# Reading a minibinder interface on a Telluribacter response regulator

A tryptophan near the end of the chain is the most distinctive residue of this site, which spans helices, strands and loops of a Telluribacter response regulator, possibly one domain of a larger protein. The binder is an 80-residue miniprotein. All structures and binding effects here are computed, so however plausible they seem, none has been measured.

Target sequence: MIKNLLIIDDDPHSVELTEHVVRDYQFAEKIKVLANGREGLSYFNLLATEPNVPAPELVILDLYMPIMNGWEFLDAFSIRYRDRFPQTCFCLLSASKSPEDKLKSLSYSCVIYLINKPIAARHLGFLEKFLQSRSQLFLNTGEKWE

Starting binder: GLEKAEKKLKDLLKPYFSKKQQKIILNIFKKQSPEDKKEFAIRSLNYYLGVPKKKTSKERFSKIVSAALKYAEAYKKSKQ

Folding the sequences together gives this model.
Amino acid sequence: MIKNLLIIDDDPHSVELTEHVVRDYQFAEKIKVLANGREGLSYFNLLATEPNVPAPELVILDLYMPIMNGWEFLDAFSIRYRDRFPQTCFCLLSASKSPEDKLKSLSYSCVIYLINKPIAARHLGFLEKFLQSRSQLFLNTGEKWE
Amino acid sequence: GLEKAEKKLKDLLKPYFSKKQQKIILNIFKKQSPEDKKEFAIRSLNYYLGVPKKKTSKERFSKIVSAALKYAEAYKKSKQ
């Protein structure tokens, strides 16, 4: 179980479904929801100025959103916050399968998965194993993620 | 063969990872599994080599991924 999950998704129905699957799996202790990429950037700015507030271990990020879409958010995050939050990982949600989106997602090292909606228990299984393996690898180097 | 594929991968990993970390990475790739586990391994390398303290070029990343997939295939073949 991770401590802090962030969901960035503008669709209340999509958010409700995602929260249900996450809670049913017992994937995360705390869930925060933001409605677009601009709110996402504002949140990371807050985290950068408040060092005692824990950063999310995972962000479930919808690619299609008004105001600032998921790709625009990832570009800004990569420039402004990636070095400050090297432990934050992203799972992208897409409405359709696109080989171009999968290839594009690999250009962002913080993106650990891209899935087609709806999110399901097997996707959470993948993410859980990834985050556990990540901790093991960096623990053995003496590096800290928190 | 398997020895050659393992040596090639380890040589490419040495600038970024300790011997213990190299063993963990090799274990990730040698365990055969459905497509999701191959995706997991590729995502793991992309993440680990993109962490700010371990920066690598896209060209070097591509070489490491190719060598890791060859190691995984050689390992699977050696168990037949």

Mutations always refer to the binder. Each variant is built on and compared with the current lead, the best design so far.

## 1. E39Q + F40L

What do these neighboring helix 3 mutations do to the starting design?

Prediction: Binding is weaker, and the variant cannot be placed reliably. In the lead, Glu39 forms a salt bridge with target Lys102, while Phe40 rests against target Phe126, Lys129, Phe130 and Ser133. Losing the charge, the ring or both could be responsible.

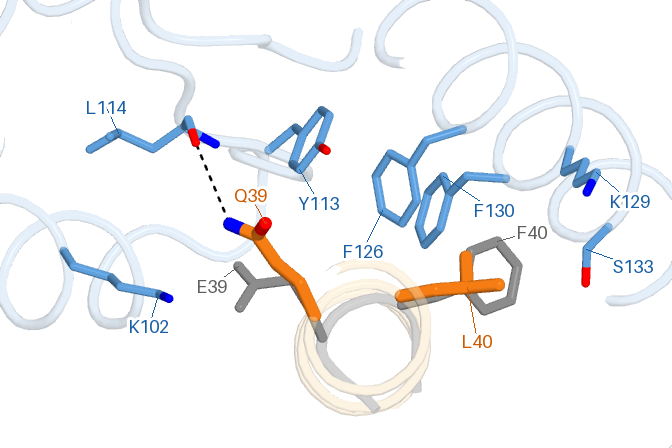
E39Q + F40L near target Lys102, Phe126 and Phe130, with old side chains gray, new ones orange and target residues blue. In every panel, a dashed line is a polar contact in that particular model; the text counts only contacts that most of the models share.

## 2. N46Y + G50A

How does helix 3 respond to two larger side chains?

Prediction: Binding is reduced, with no dependable pose. The original Asn46 hydrogen-bonds to the backbone of target Leu106, and Gly50 grazes target Arg82 and Ser109. Tyrosine may not reproduce that bond, or the added bulk may crowd the surface.

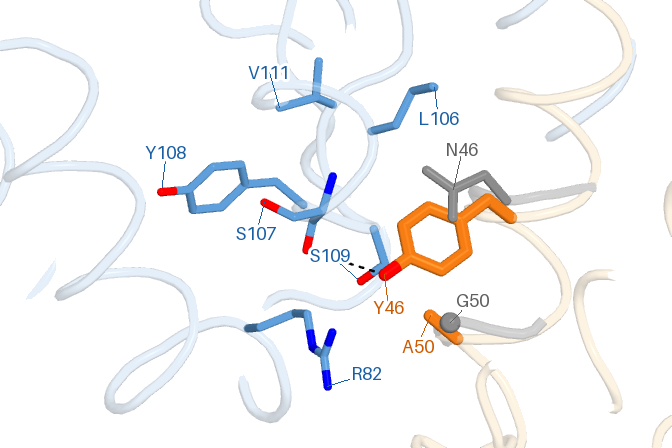
N46Y + G50A near target Arg82, Leu106 and Ser109.

## 3. L45A + V51L

What follows from shrinking one helix 3 residue and enlarging another?

Prediction: Binding is improved, and this variant becomes the current lead. Position 45 makes no lasting contact either way. Val51 lies against target Trp145, whereas Leu51 only brushes target Arg82, Pro86 and Phe138. Binder Lys20 gains a hydrogen bond to the backbone of target Asn140, but other contacts fade, leaving the gain largely unexplained.

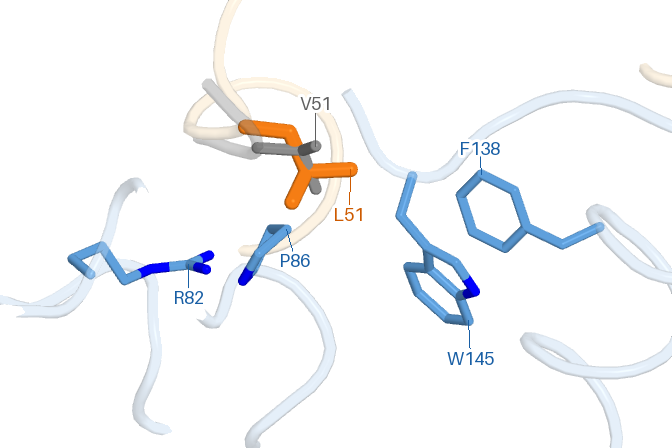
V51L among target Arg82, Pro86, Phe138 and Trp145.

## 4. Q21K + F40L + N46L

How does a lysine in helix 2 fare alongside two leucines in helix 3?

Prediction: Binding is much weaker, and no trustworthy pose emerges. The lead's Gln21 hydrogen-bonds to the backbone of target Leu137, and Asn46 to that of target Leu106 and Tyr108. Leucine's side chain cannot make such bonds. The Phe40 ring also goes, so the blame cannot be divided.

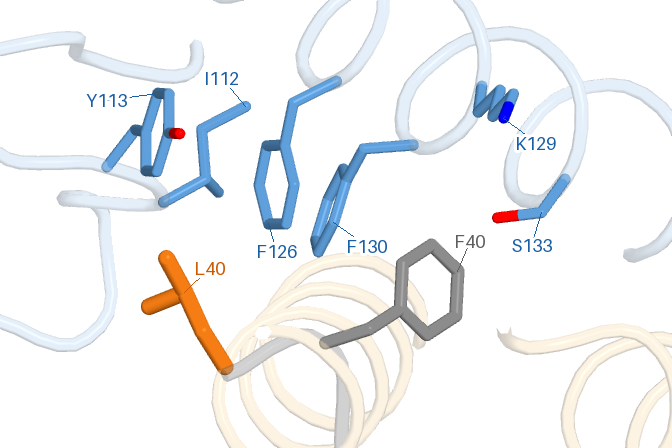
F40L, overlaid on the lead's pose, near target Phe126 and Phe130.

## 5. K20R + I24Q

What is the effect of these two helix 2 mutations?

Prediction: The pair reduces binding. Arg20 touches target Asn140 but lacks the backbone hydrogen bond of Lys20. Ile24 lies against target Gln136 and Leu137, and Gln24 against Leu137 and Asn140. A polar amide is probably a poorer partner for that leucine, though either mutation could matter.

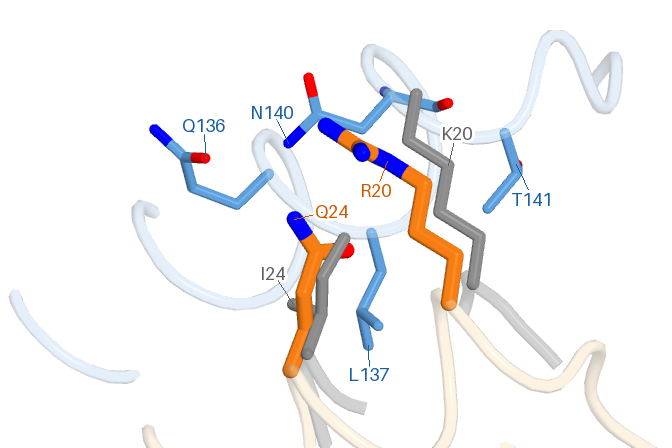
K20R + I24Q beside target Gln136, Leu137, Asn140 and Thr141.

## 6. Q32M + P52K

What happens when the loop before helix 3 and that helix's far end both change?

Prediction: Binding is stronger, and both mutations join the current lead. Gln32 skims target Lys129 and Pro52 touches target Asp83, yet neither replacement holds a consistent contact in this model. The contacts do not explain the improvement.

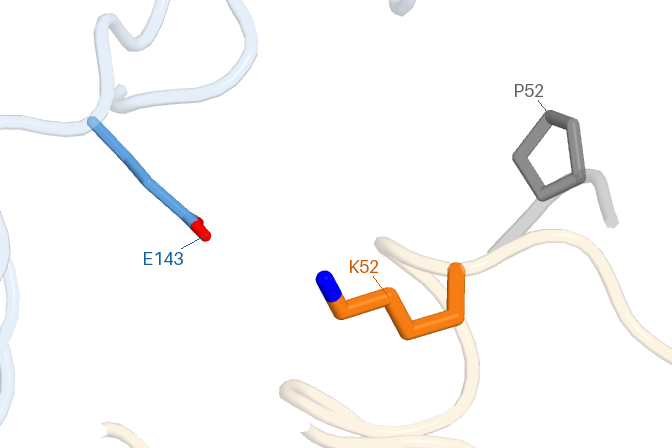
P52K near target Glu143, with the old binder overlaid on the new pose.

## 7. K38V + Y47F

What comes of removing a charge and a hydroxyl from helix 3?

Prediction: Binding is essentially unchanged, so the lead stays. Position 38 has no regular target partner. Phe47 gives up tyrosine's hydrogen bond to the backbone of target Pro86 but keeps its ring against target Cys89, Phe130 and Arg134. The hydroxyl looks dispensable, although the pose shifts and helix 2 trades contacts.

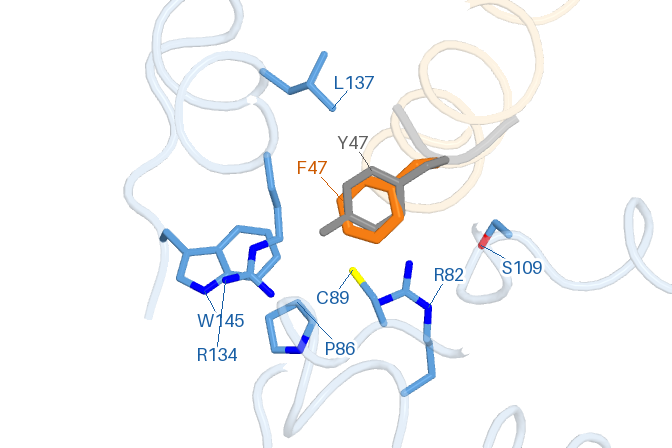
Y47F near target Pro86, Cys89 and Arg134.

## 8. I24A + F40L + Y47M

How does the binder fare with three smaller, nonpolar replacements across helices 2 and 3?

Prediction: Binding is greatly reduced, and the pose is uncertain. The lead's Ile24 covers target Leu137 and its neighbors, while Phe40 and Tyr47 both meet target Phe130. Trimming all three probably removes too much nonpolar surface.

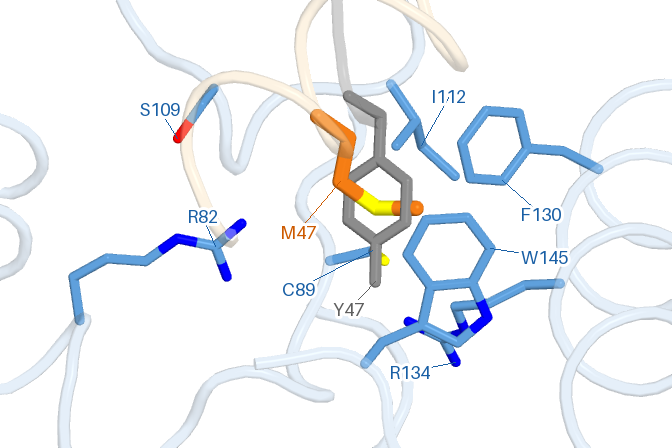
Y47M near target Cys89, Phe130 and Arg134.

## 9. K20V + R43W

What if a basic residue in each of helices 2 and 3 becomes hydrophobic?

Prediction: Binding is far weaker, with no credible placement. In the lead, Lys20 touches target Thr141, and Arg43 hydrogen-bonds to target Ser105 while lying along Leu106, Ile112 and Tyr113. A rigid tryptophan may be unable to imitate arginine's flexible stem and polar tip.

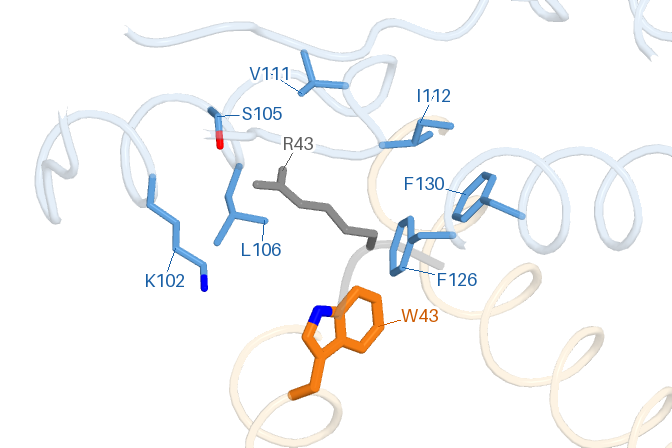
K20V + R43W is represented by R43W, overlaid on the lead's pose, near target Ser105, Leu106 and Ile112.

## 10. I42Y + K53R

What do a tyrosine in helix 3 and an arginine in the following loop do?

Prediction: Binding stays about the same, and the lead is kept. Tyr42 loses isoleucine's contact with target Leu106, while Arg53 preserves lysine's salt bridge with target Asp83. Either basic side chain appears to suit that aspartate.

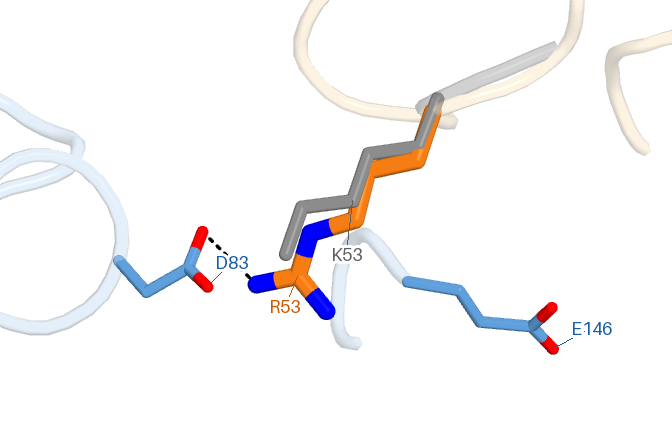
K53R near target Asp83 and Glu146.

## 11. N27R + Y47R

How does adding an arginine to each of helices 2 and 3 turn out?

Prediction: Binding drops sharply. Asn27 has no stable partner, and Arg27 merely grazes target Gln136. Arg47 retains the hydrogen bond to target Pro86 and contacts with Cys89 and Phe130, but brings positive charge close to target Arg134. Repulsion is a plausible cause, and binder Tyr48 also loses its bond to that arginine's backbone.

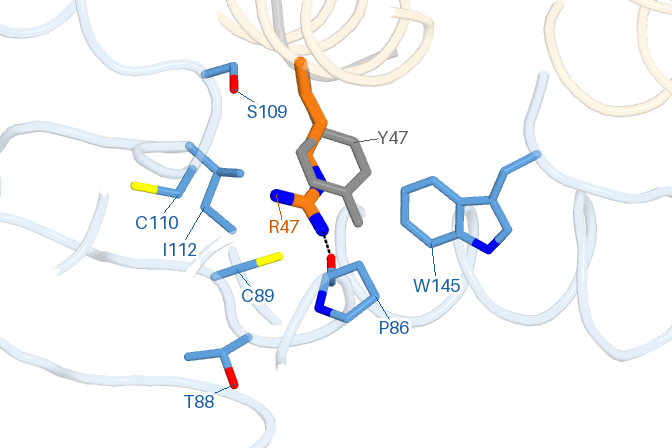
Y47R near target Pro86, Cys89 and Trp145.

## 12. R43I + Y48F

What results from making two helix 3 positions nonpolar?

Prediction: Binding is much reduced. Ile43 still touches target Ile112 and Tyr113 but loses Leu106 and the Ser105 hydrogen bond. Phe48 keeps target Leu137 but loses Trp145, along with tyrosine's hydrogen bonds to Ser133 and the Arg134 backbone. One or both positions apparently need a polar tip.

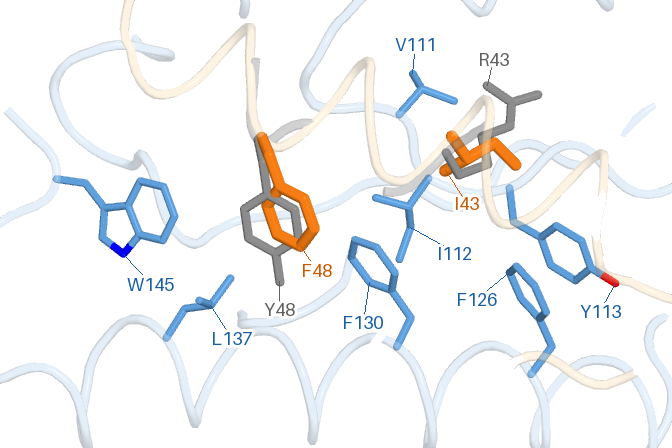
R43I + Y48F near target Ile112, Tyr113, Leu137 and Trp145.

## 13. I24V + E39Q + S44Y

How does a trim in helix 2 combine with two mutations in helix 3?

Prediction: The combination makes binding far weaker. Val24 keeps target Leu137 but no longer reaches Gln136, Asn140 or Thr141. Gln39 stays against target Tyr113 and Phe126 without the Lys102 salt bridge. Tyr44 meets target Phe130, which serine only skims, but any benefit seems outweighed.

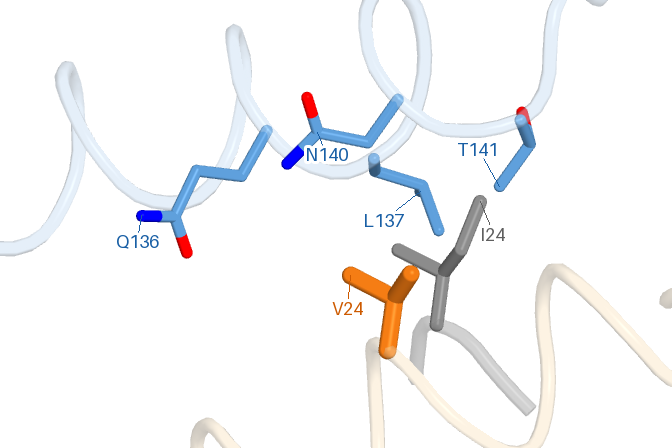
I24V beside target Gln136, Leu137, Asn140 and Thr141.

## 14. G50E + L51F + K53E

What do two glutamates and a phenylalanine do around the end of helix 3?

Prediction: Binding is strongly reduced. Glu50 gains a hydrogen bond to target Ser109, and Phe51 touches target Phe138 in place of leucine's partners, Pro86 and Trp145. Glu53 loses the salt bridge with target Asp83. That charge reversal is a likely contributor, though it is not tested alone.

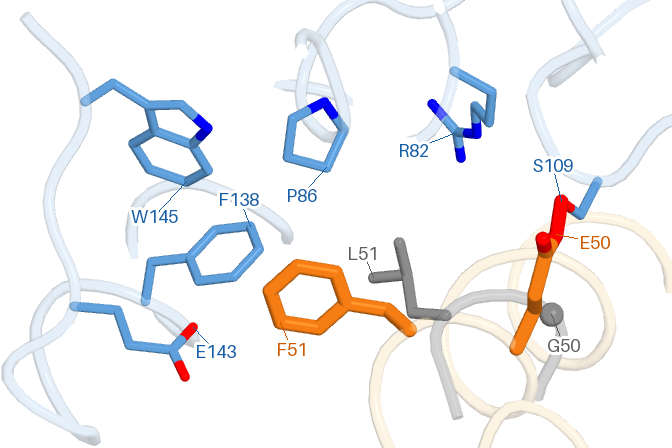
G50E + L51F near target Pro86, Ser109, Phe138 and Trp145.

## 15. R43Q + N46V

What happens with glutamine and valine one turn apart in helix 3?

Prediction: Weaker binding results. Gln43 retains only target Ile112, losing the Ser105 hydrogen bond, which suggests that polarity without arginine's reach or charge is insufficient. Val46 touches target Leu106 but cannot replace asparagine's bond to its backbone.

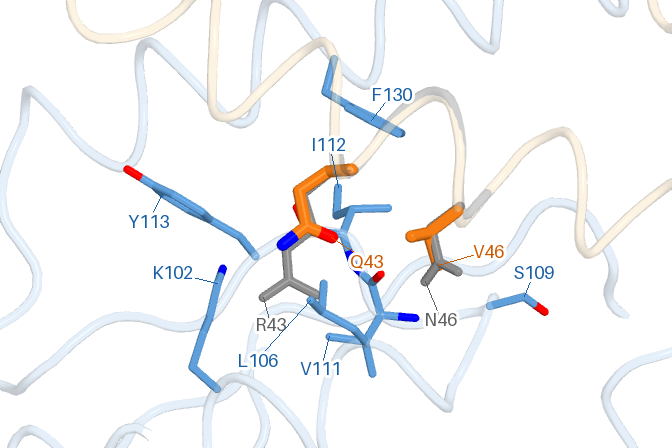
R43Q + N46V near target Leu106, Ile112 and Tyr113.

## 16. Q21E + I25L + Y47F

How do two helix 2 mutations fare together with phenylalanine in helix 3?

Prediction: Binding is greatly improved, making this the current lead. Phe47 loses the bond to target Pro86 but adds Cys110 and Ile112 to Cys89, Phe130 and Arg134. Leu25 reaches target Leu137, which Ile25 does not. Glu21 lies against target Leu137 and Thr141, although it loses glutamine's hydrogen bond to Glu143 and sits near that like charge.

Better nonpolar packing probably outweighs these costs. Since Y47F brings no gain alongside K38V in variant 7, the credit belongs to the combination.

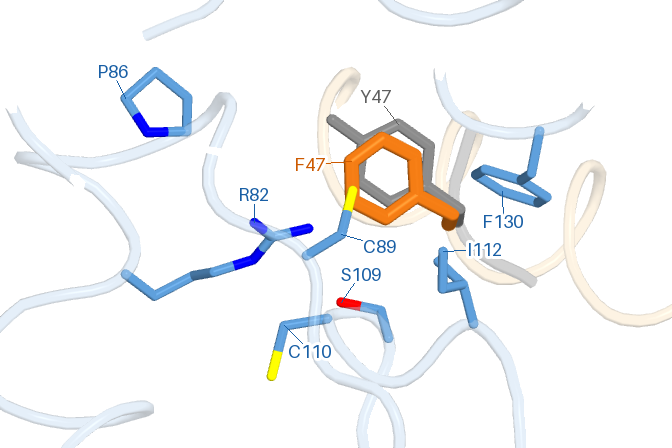
Y47F among target Cys89, Cys110, Ile112 and Phe130.

## 17. E21P + K53V

What follows from replacing charged residues in helix 2 and the loop after helix 3?

Prediction: Binding becomes much weaker. Pro21 touches target Thr141 and Glu143 but leaves Leu137, and proline may distort the helix. Val53 loses the salt bridge with target Asp83, echoing variant 14.

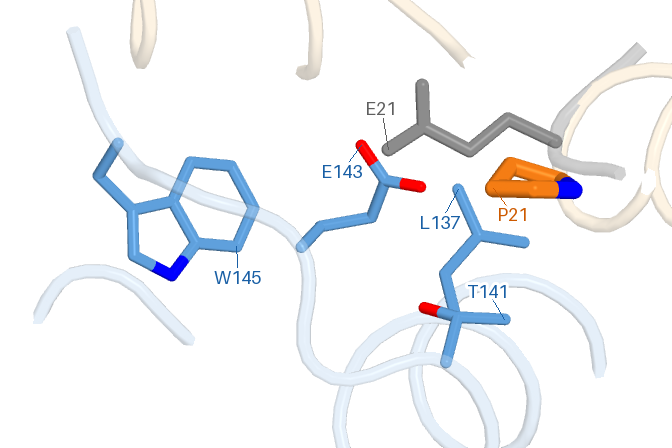
E21P near target Leu137, Thr141 and Glu143.

## 18. M32A + F40L

What is the effect of smaller side chains in helix 3 and the loop before it?

Prediction: There is a large reduction in binding. In the current lead, Met32 rests on target Phe126 and Lys129, and alanine reaches neither. Leu40 keeps target Phe126 and Phe130 but loses Ser133, while helix 2 also sheds contacts. Every variant carrying F40L is predicted to bind more weakly, though it never appears alone.

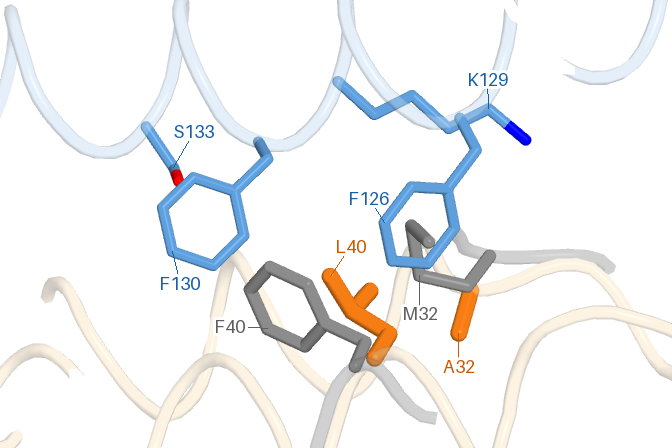
M32A + F40L near target Phe126, Lys129, Phe130 and Ser133.

## 19. D36Q + F47L

What do these mutations toward opposite ends of helix 3 do?

Prediction: Binding is far weaker, and the model finds no reliable pose. The lead's Asp36 touches target Phe126, while Phe47 sits among target Cys89, Cys110, Ile112, Phe130 and Arg134. Leucine may fill that space poorly, consistent with the variants carrying methionine or arginine there, though D36Q could contribute.

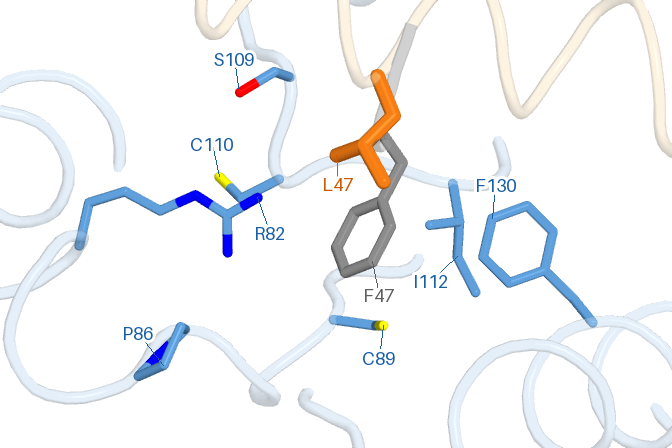
F47L, overlaid on the lead's pose, near target Cys89, Cys110, Ile112 and Phe130.

## The resulting design

Variant 16 is the best overall, carrying Q21E + I25L + Q32M + L45A + Y47F + V51L + P52K. Its interface is modelled with confidence, and its predicted binding is much stronger than that of the starting design.

Final binder: GLEKAEKKLKDLLKPYFSKKEQKILLNIFKKMSPEDKKEFAIRSANFYLGLKKKKTSKERFSKIVSAALKYAEAYKKSKQ

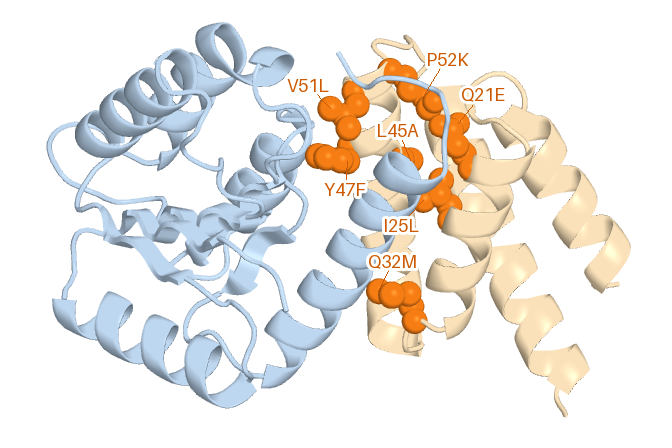
The final complex, with the target pale blue, the binder pale orange and side chains that differ from the start as orange spheres.

## What this target wants

The predictions favor aromatic rings at binder positions 40 and 47, both against target Phe130. Around them, they favor substantial nonpolar side chains: Ile24 and Leu25 at target Leu137, Met32 at target Phe126, and Leu51 near target Phe138 and Trp145.

The favored polar residues each have specific partners. Binder Arg43 bonds to target Ser105, Asn46 to the target's Leu106 backbone, and Tyr48 to target Ser133 and the Arg134 backbone. Binder Glu39 complements target Lys102, and lysine or arginine at position 53 complements target Asp83. In the final model, binder Lys52 also pairs with target Glu143.

Because mutations come in groups, these individual preferences remain inferences. Taken together, the predictions argue against removing either ring, shrinking Ile24, breaking the salt bridges at positions 39 and 53, replacing Arg43 or Asn46, putting proline in helix 2, or placing positive charge beside target Arg134.